Mutating a minibinder against an AraC/XylS-type protein

The starting design was a 75-residue minibinder that laid two helices against an HTH araC/xylS-type domain-containing protein from Marinomonas ushuaiensis. Every structure and binding outcome here was predicted by computer, and none was measured.

The target sequence: MSLMSNWLDATENKEVDNIKPESRRVYQFRDLMASDEVLTMSLSGISNQLGMSSATLQRNAHEHLNMSVTQFLRIRRLELAKKALYQDGVSIIDAALLAGYNHSSNFTTAFKRQFGVSPTEAYRLSM

The starting binder: MSTLERAMAVAFAFLMQQVEDLRRMKDPERAASFKKTLQRNLRRFAKLQKGNKNPEMIRYYEIIEKILKELEESD

Computed backbone of the complex, before any changes:
Amino acid sequence: MSLMSNWLDATENKEVDNIKPESRRVYQFRDLMASDEVLTMSLSGISNQLGMSSATLQRNAHEHLNMSVTQFLRIRRLELAKKALYQDGVSIIDAALLAGYNHSSNFTTAFKRQFGVSPTEAYRLSM
Amino acid sequence: MSTLERAMAVAFAFLMQQVEDLRRMKDPERAASFKKTLQRNLRRFAKLQKGNKNPEMIRYYEIIEKILKELEESD
Repeated sequence: MSLMSNWLDATENKEVDNIKPESRRVYQFRDLMASDEVLTMSLSGISNQLGMSSATLQRNAHEHLNMSVTQFLRIRRLELAKKALYQDGVSIIDAALLAGYNHSSNFTTAFKRQFGVSPTEAYRLSM
Repeated sequence: MSTLERAMAVAFAFLMQQVEDLRRMKDPERAASFKKTLQRNLRRFAKLQKGNKNPEMIRYYEIIEKILKELEESD
């Protein structure tokens, strides 16, 4: 838990009991999307846990994340694969697998688009 | 759970979804190509998991070896 998270939690948590239903659903959406649990969930599982239709889920994603749920989770998985490269020294082929890519070339393209450097450069910079 | 183990759990979920996707495929050429890529990635995951003492990772390894055997028998 970070100090910045504690500051925000202190402000928002004092108001949780007074939050309007729409604001509570947005809070639950943001909380789930930031969690590690969501990374292994299907879209239908996410919808069911939040009590949202597929259409409502996609509207919340575009409104609050500025992207689809699928794209958001893809970015989150790229971040986790990047950490595995830094911390565990996995190969780029293995990092691609861990991020859910069937081919390392697609992973390399997506990784560079997201982080501004190739997986090779990211690994070298972490050493 | 380590960063690597967290990433493995996510990858395992993706691979299991692809196994289900393969079972639903009706186009033989797409299924054959998809199966070849899936088998390669299952073998790579199993190799990455090998030797991990975490019980959940051991369970993933066992499931993947069973699936690989089933896919080889369907060839």

Along the binder's first helix, A7, M8, A11 and L15 covered a hydrophobic patch made of target L80, L97 and L98, while binder R6 paired with target D36. From the second helix, F45 and L48 joined that patch, and R44 formed a salt bridge with target D94. Binder Q18, R40 and N41 hydrogen-bonded to N102 in a target loop. Each variant was built on the best design so far, the baseline, and compared with it. Only mutations from a variant predicted to bind better were carried forward.

The first variant changed N to L at position 41 and F to L at position 45, and the predicted verdict was much worse binding. Both original residues had rested on target L97, and binder N41 had made a hydrogen bond to target N102 that a leucine side chain cannot supply. The variant could not be placed reliably on the target, so that explanation remained a guess.

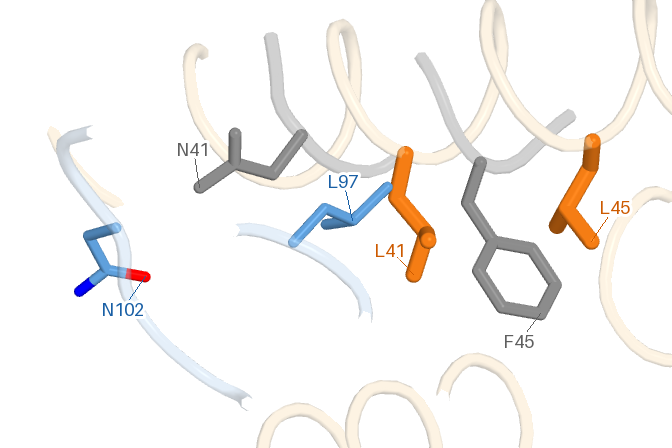
N to L at position 41 and F to L at position 45, overlaid on the earlier pose, with old side chains gray, new ones orange, and target L97 and N102 blue. The close-ups each come from a single predicted structure, whose polar contacts are dashed; only those that persist from model to model count as bonds in the text.

When it came to V to W at position 10 and A to N at position 13, predicted binding got far worse. The tryptophan kept valine's contacts with target L39 and R77 and reached A99 and G100, but the asparagine only grazed target T40, where alanine had sat snugly. Binder T3 also lost target K83 and Q87, suggesting that the added bulk shifted the first helix.

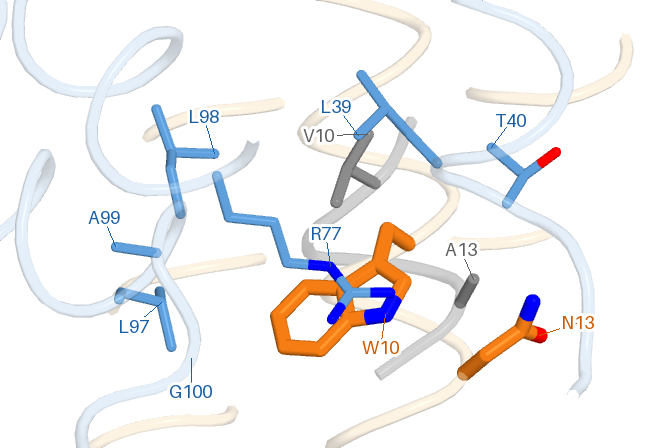
V to W at position 10 and A to N at position 13, near target L39, T40, R77, A99 and G100.

Introduced into the baseline, L to I at position 4 and A to R at position 7 produced a large loss in predicted binding. Binder L4 had contacted target D88, and binder A7 had nestled against target L80 and L98. No dependable complex emerged, though a long, charged arginine plausibly suited those leucines poorly.

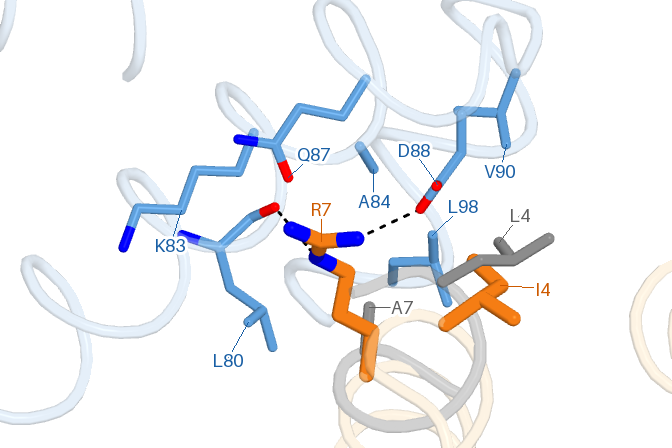
L to I at position 4 and A to R at position 7, near target L80, D88 and L98.

The variant with A to M at position 11 and L to S at position 15 was expected to bind far less tightly than the baseline. Methionine touched both target L97 and L98, where alanine had touched only L98, but serine gave up leucine's hold on L97. Binder M8 and F45 also came away from the patch, so the pair seemed to uncover more hydrophobic surface than it buried.

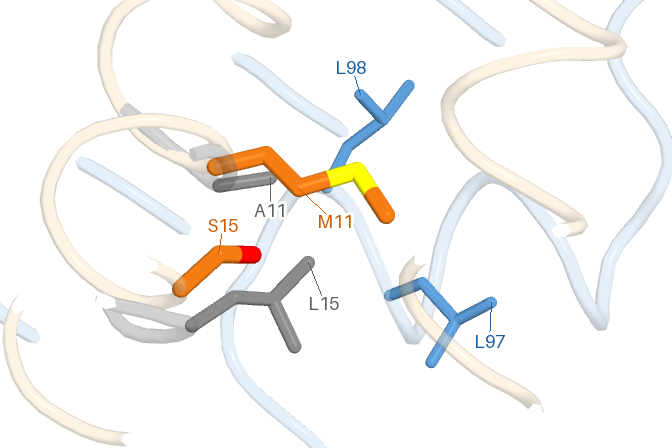
A to M at position 11 and L to S at position 15, near target L97 and L98.

For L to A at position 4 and R to V at position 40, the computed verdict was much weaker binding. Alanine hardly reached target D88, against which leucine had lain, and valine gave up arginine's hydrogen bond to the backbone of target N102. Shortening both side chains probably loosened two separate parts of the interface.

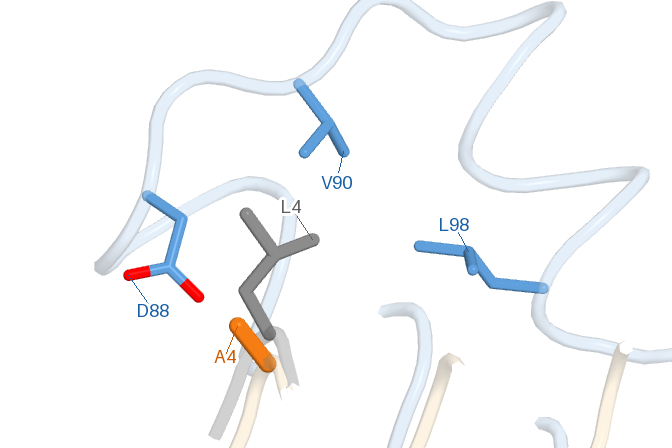
L to A at position 4, near target D88, V90 and L98.

With A to Y at position 7 and L to E at position 15, modelled binding got far worse. The old residues had covered target L80, L98 and L97 between them, and the new ones could not be located with any certainty. A large ring in an alanine's space and a charge beside a leucine were both plausible causes.

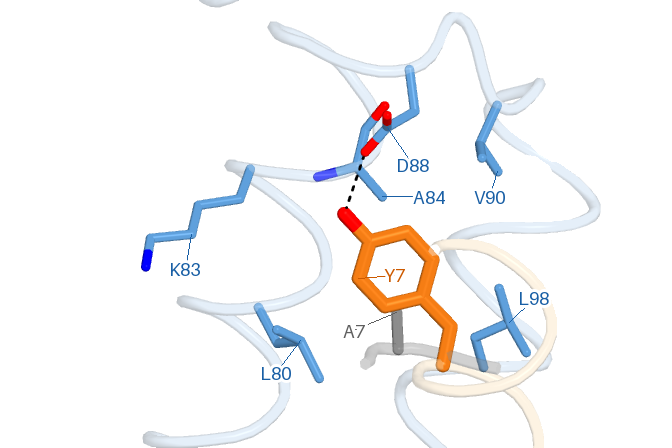
A to Y at position 7, near target L80, A84 and L98.

Changing L to V at position 15 and L to F at position 48 brought a large drop in predicted binding. On the second helix, phenylalanine kept leucine's contacts with target D94 and L98 and added V90. The shorter valine, however, only brushed target L97, and binder R44 slipped off that residue too. The extra contact apparently did not make up for poorer coverage of the patch.

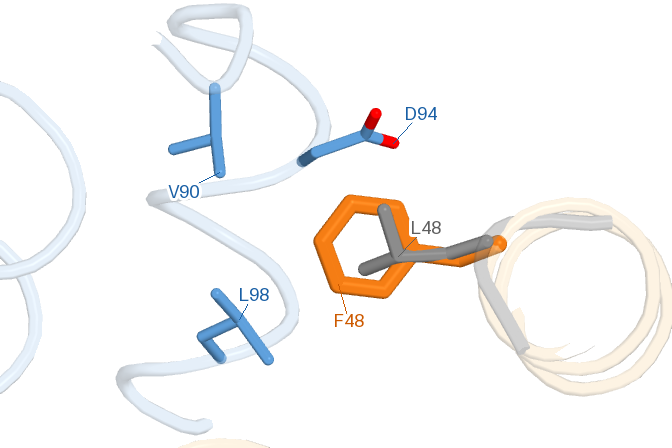
L to F at position 48, near target V90, D94 and L98.

A variant carrying R to N at position 6 and L to P at position 15 was predicted to bind much more weakly. Asparagine lost the salt bridge to target D36 and most of the contact with L80, while proline made no lasting contact with target L97. Proline also lacks the backbone hydrogen that a helix uses for bonding, so it may have distorted the first helix.

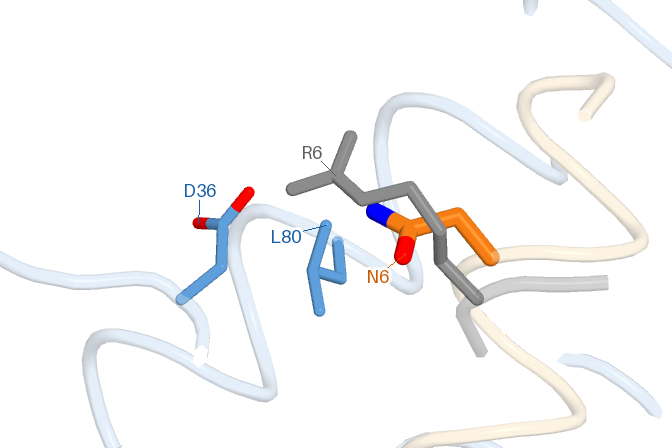
R to N at position 6, near target D36 and L80.

The predicted verdict on L to Q at position 4 and F to I at position 14 was roughly steady binding. Glutamine preserved the contact and backbone hydrogen bond with target D88 and also reached V90. Isoleucine stayed on target G100, as phenylalanine had, and added R77. Both replacements seemed able to do the old jobs, but with no clear gain the starting design remained the baseline.

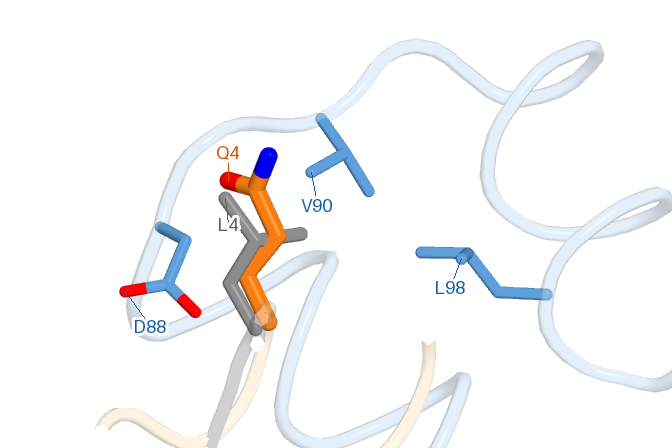
L to Q at position 4, near target D88, V90 and L98.

As for M to R at position 8 and L to V at position 15, computed binding got much worse. Methionine and leucine had lain against target L98 and L97 respectively, and their replacements scarcely met them. Binder F14 picked up target L97 and Y101, but a charge and a shorter side chain probably made a poor cover for the two leucines.

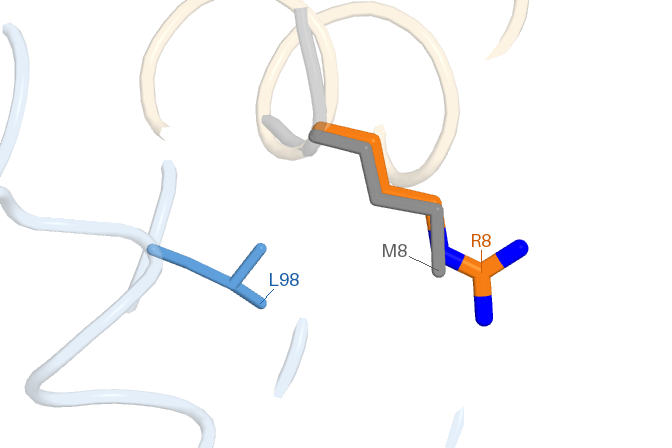
M to R at position 8, near target L98.

Put into the baseline, V to S at position 10 and Q to R at position 17 produced a gain in predicted binding. Valine had simply leaned on target L39 and R77, whereas serine stayed against L39 and hydrogen-bonded to both its backbone and R77. Farther along the first helix, glutamine had made no lasting contact, and arginine reached the backbone of target T40, despite coming near the like charge of R77. The new hydrogen bonds probably helped, though neither mutation was tested alone. Both were carried into the new baseline.

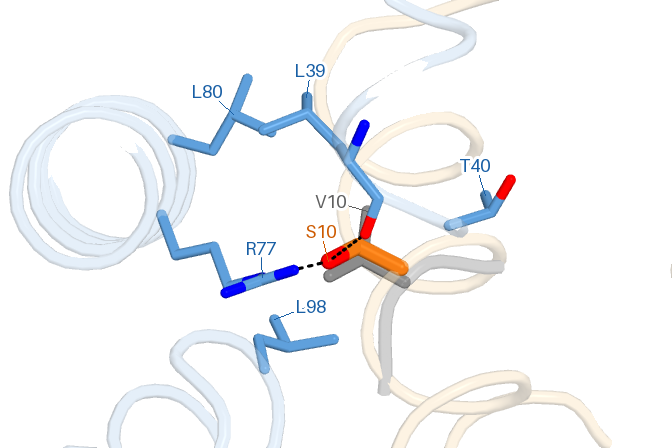
V to S at position 10, near target L39, T40 and R77.

The variant with A to M at position 11 and R to F at position 44 was expected to bind far less well than this new baseline. Binder A11 had sat over target L98, and binder R44 now lay against target I93. No trustworthy arrangement was found for the variant, leaving open whether crowding at position 11 or the missing charge near target D94 was responsible.

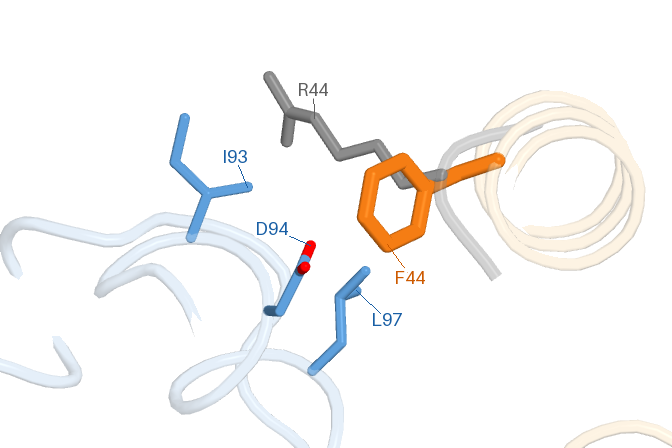
R to F at position 44, near target I93, D94 and L97.

For R to Y at position 6 and R to Q at position 44, the modelled verdict was a steep decline in binding. Tyrosine touched target D36 but lost arginine's salt bridge there and its contact with L80. Glutamine traded target I93 for L97 and a hydrogen bond to D94, and binder R17 lost its bond to target T40. Uncovering target L80 and I93 may have cost more than the new contacts returned.

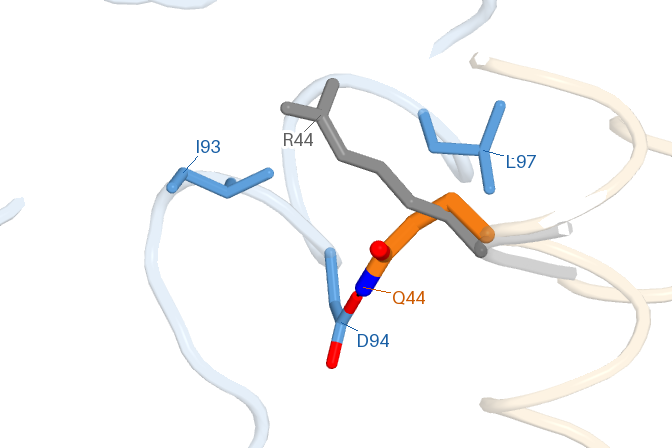
R to Q at position 44, near target I93, D94 and L97.

When it came to Q to Y at position 18 and N to T at position 41, predicted binding fell sharply. Both original amides, one from each helix, had hydrogen-bonded to target N102. Tyrosine merely skimmed target G100, and threonine kept only the contact with L97. Both replacements carry a hydroxyl, which suggested that the loop needed polar groups of a particular reach and shape.

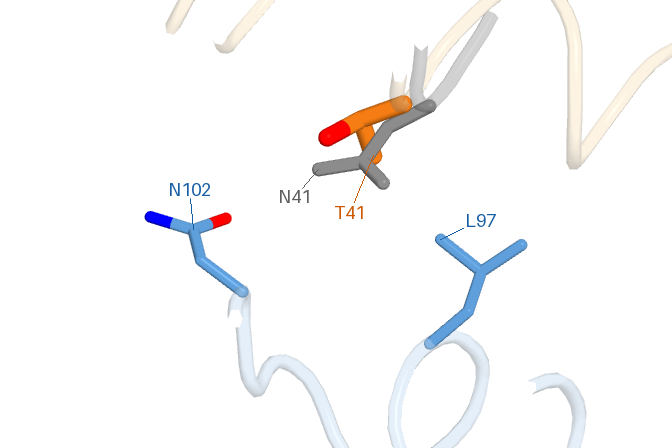
N to T at position 41, near target L97 and N102.

Introducing S to E at position 10 and F to L at position 14 led to a large loss in computed binding. Glutamate formed a salt bridge with target R77 but lacked serine's bond to the backbone of L39. Leucine lay against target R77, whereas phenylalanine had covered G100. Binder L15 and Q18 also lost target L97 and N102, so the new charge pair was apparently outweighed by looser contact around the loop.

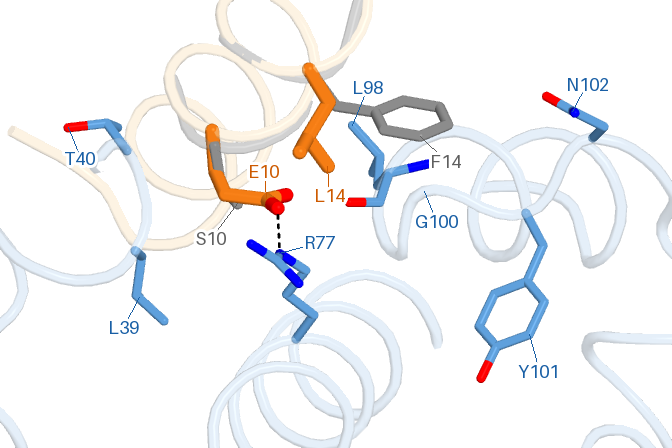
S to E at position 10 and F to L at position 14, near target L39, R77, G100 and N102.

The variant with R to L at position 6 and F to L at position 45 was predicted to bind more tightly than the baseline. Binder R6 had paired with target D36 but also sat near the positive charge of target R76. Leucine kept contact with D36 and L80 and added target L39, so better packing and less repulsion may have repaid the lost salt bridge. At position 45, leucine hardly met target L97, while binder A11, F14 and R44 gained contacts with target L97, Y101 and D94 respectively. The two mutations' contributions could not be separated, and both were kept.

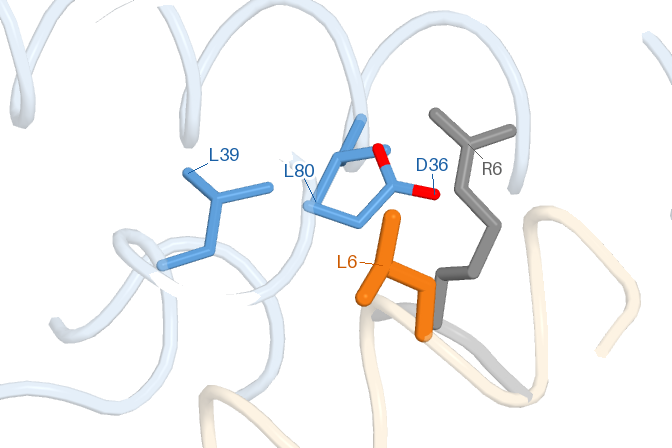
R to L at position 6, near target D36, L39 and L80.

On R to E at position 44 and L to Q at position 48, the predicted verdict was far weaker binding. Arginine had stretched across target I93, D94 and L97 and formed a salt bridge with D94. Glutamate lost all of that and set a negative charge beside the aspartate. Glutamine kept leucine's contacts with target D94 and L98 and added a hydrogen bond to D94, so repulsion was a plausible cause, though a more polar side chain on L98 may also have hurt.

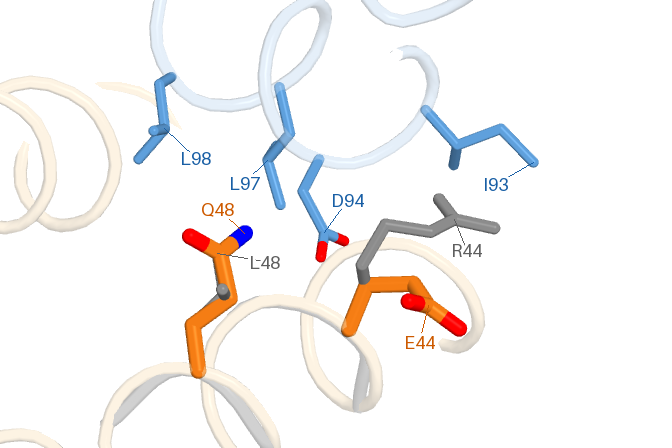
R to E at position 44 and L to Q at position 48, near target I93, D94, L97 and L98.

The best design overall therefore carried R to L at position 6, V to S at position 10, Q to R at position 17 and F to L at position 45. It was predicted to bind far better than the starting design, and its interface was modelled with confidence. In that complex binder R17 rested on target S42 and no longer bonded to T40.

The final binder: MSTLELAMASAFAFLMRQVEDLRRMKDPERAASFKKTLQRNLRRLAKLQKGNKNPEMIRYYEIIEKILKELEESD

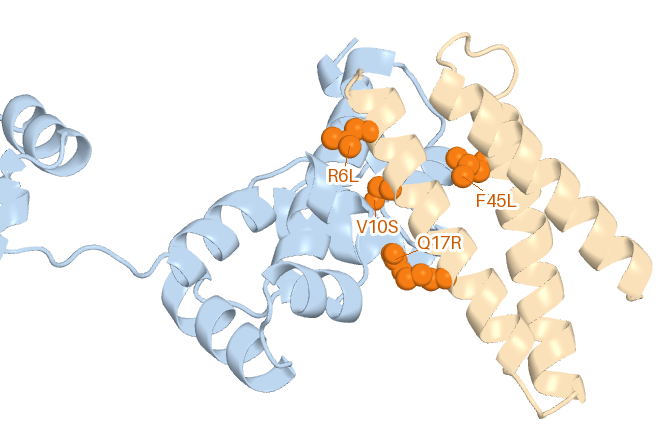
The whole final complex, with the target pale blue, the binder pale orange, and the side chains that differ from the start as orange spheres.

Taken together, the predictions favored a close nonpolar cover for target L80, L97 and L98, with small alanines at binder positions 7 and 11, methionine at 8, and leucines at 6, 15 and 48. Around that cover they favored well-placed polar groups: serine at 10 for target L39 and R77, amides at 18 and 41 for target N102, and arginine at 44 for target I93 and D94. Arginine at 17 and leucine at 45 accompanied the gains, and positions 4 and 14 allowed some substitution. Because mutations came in pairs, each preference remained an inference. The changes the predictions argued against were bulk at 7 or 11, charged or shortened side chains at 8 or 15, loss of the amide bonds to target N102, and a negative charge facing target D94.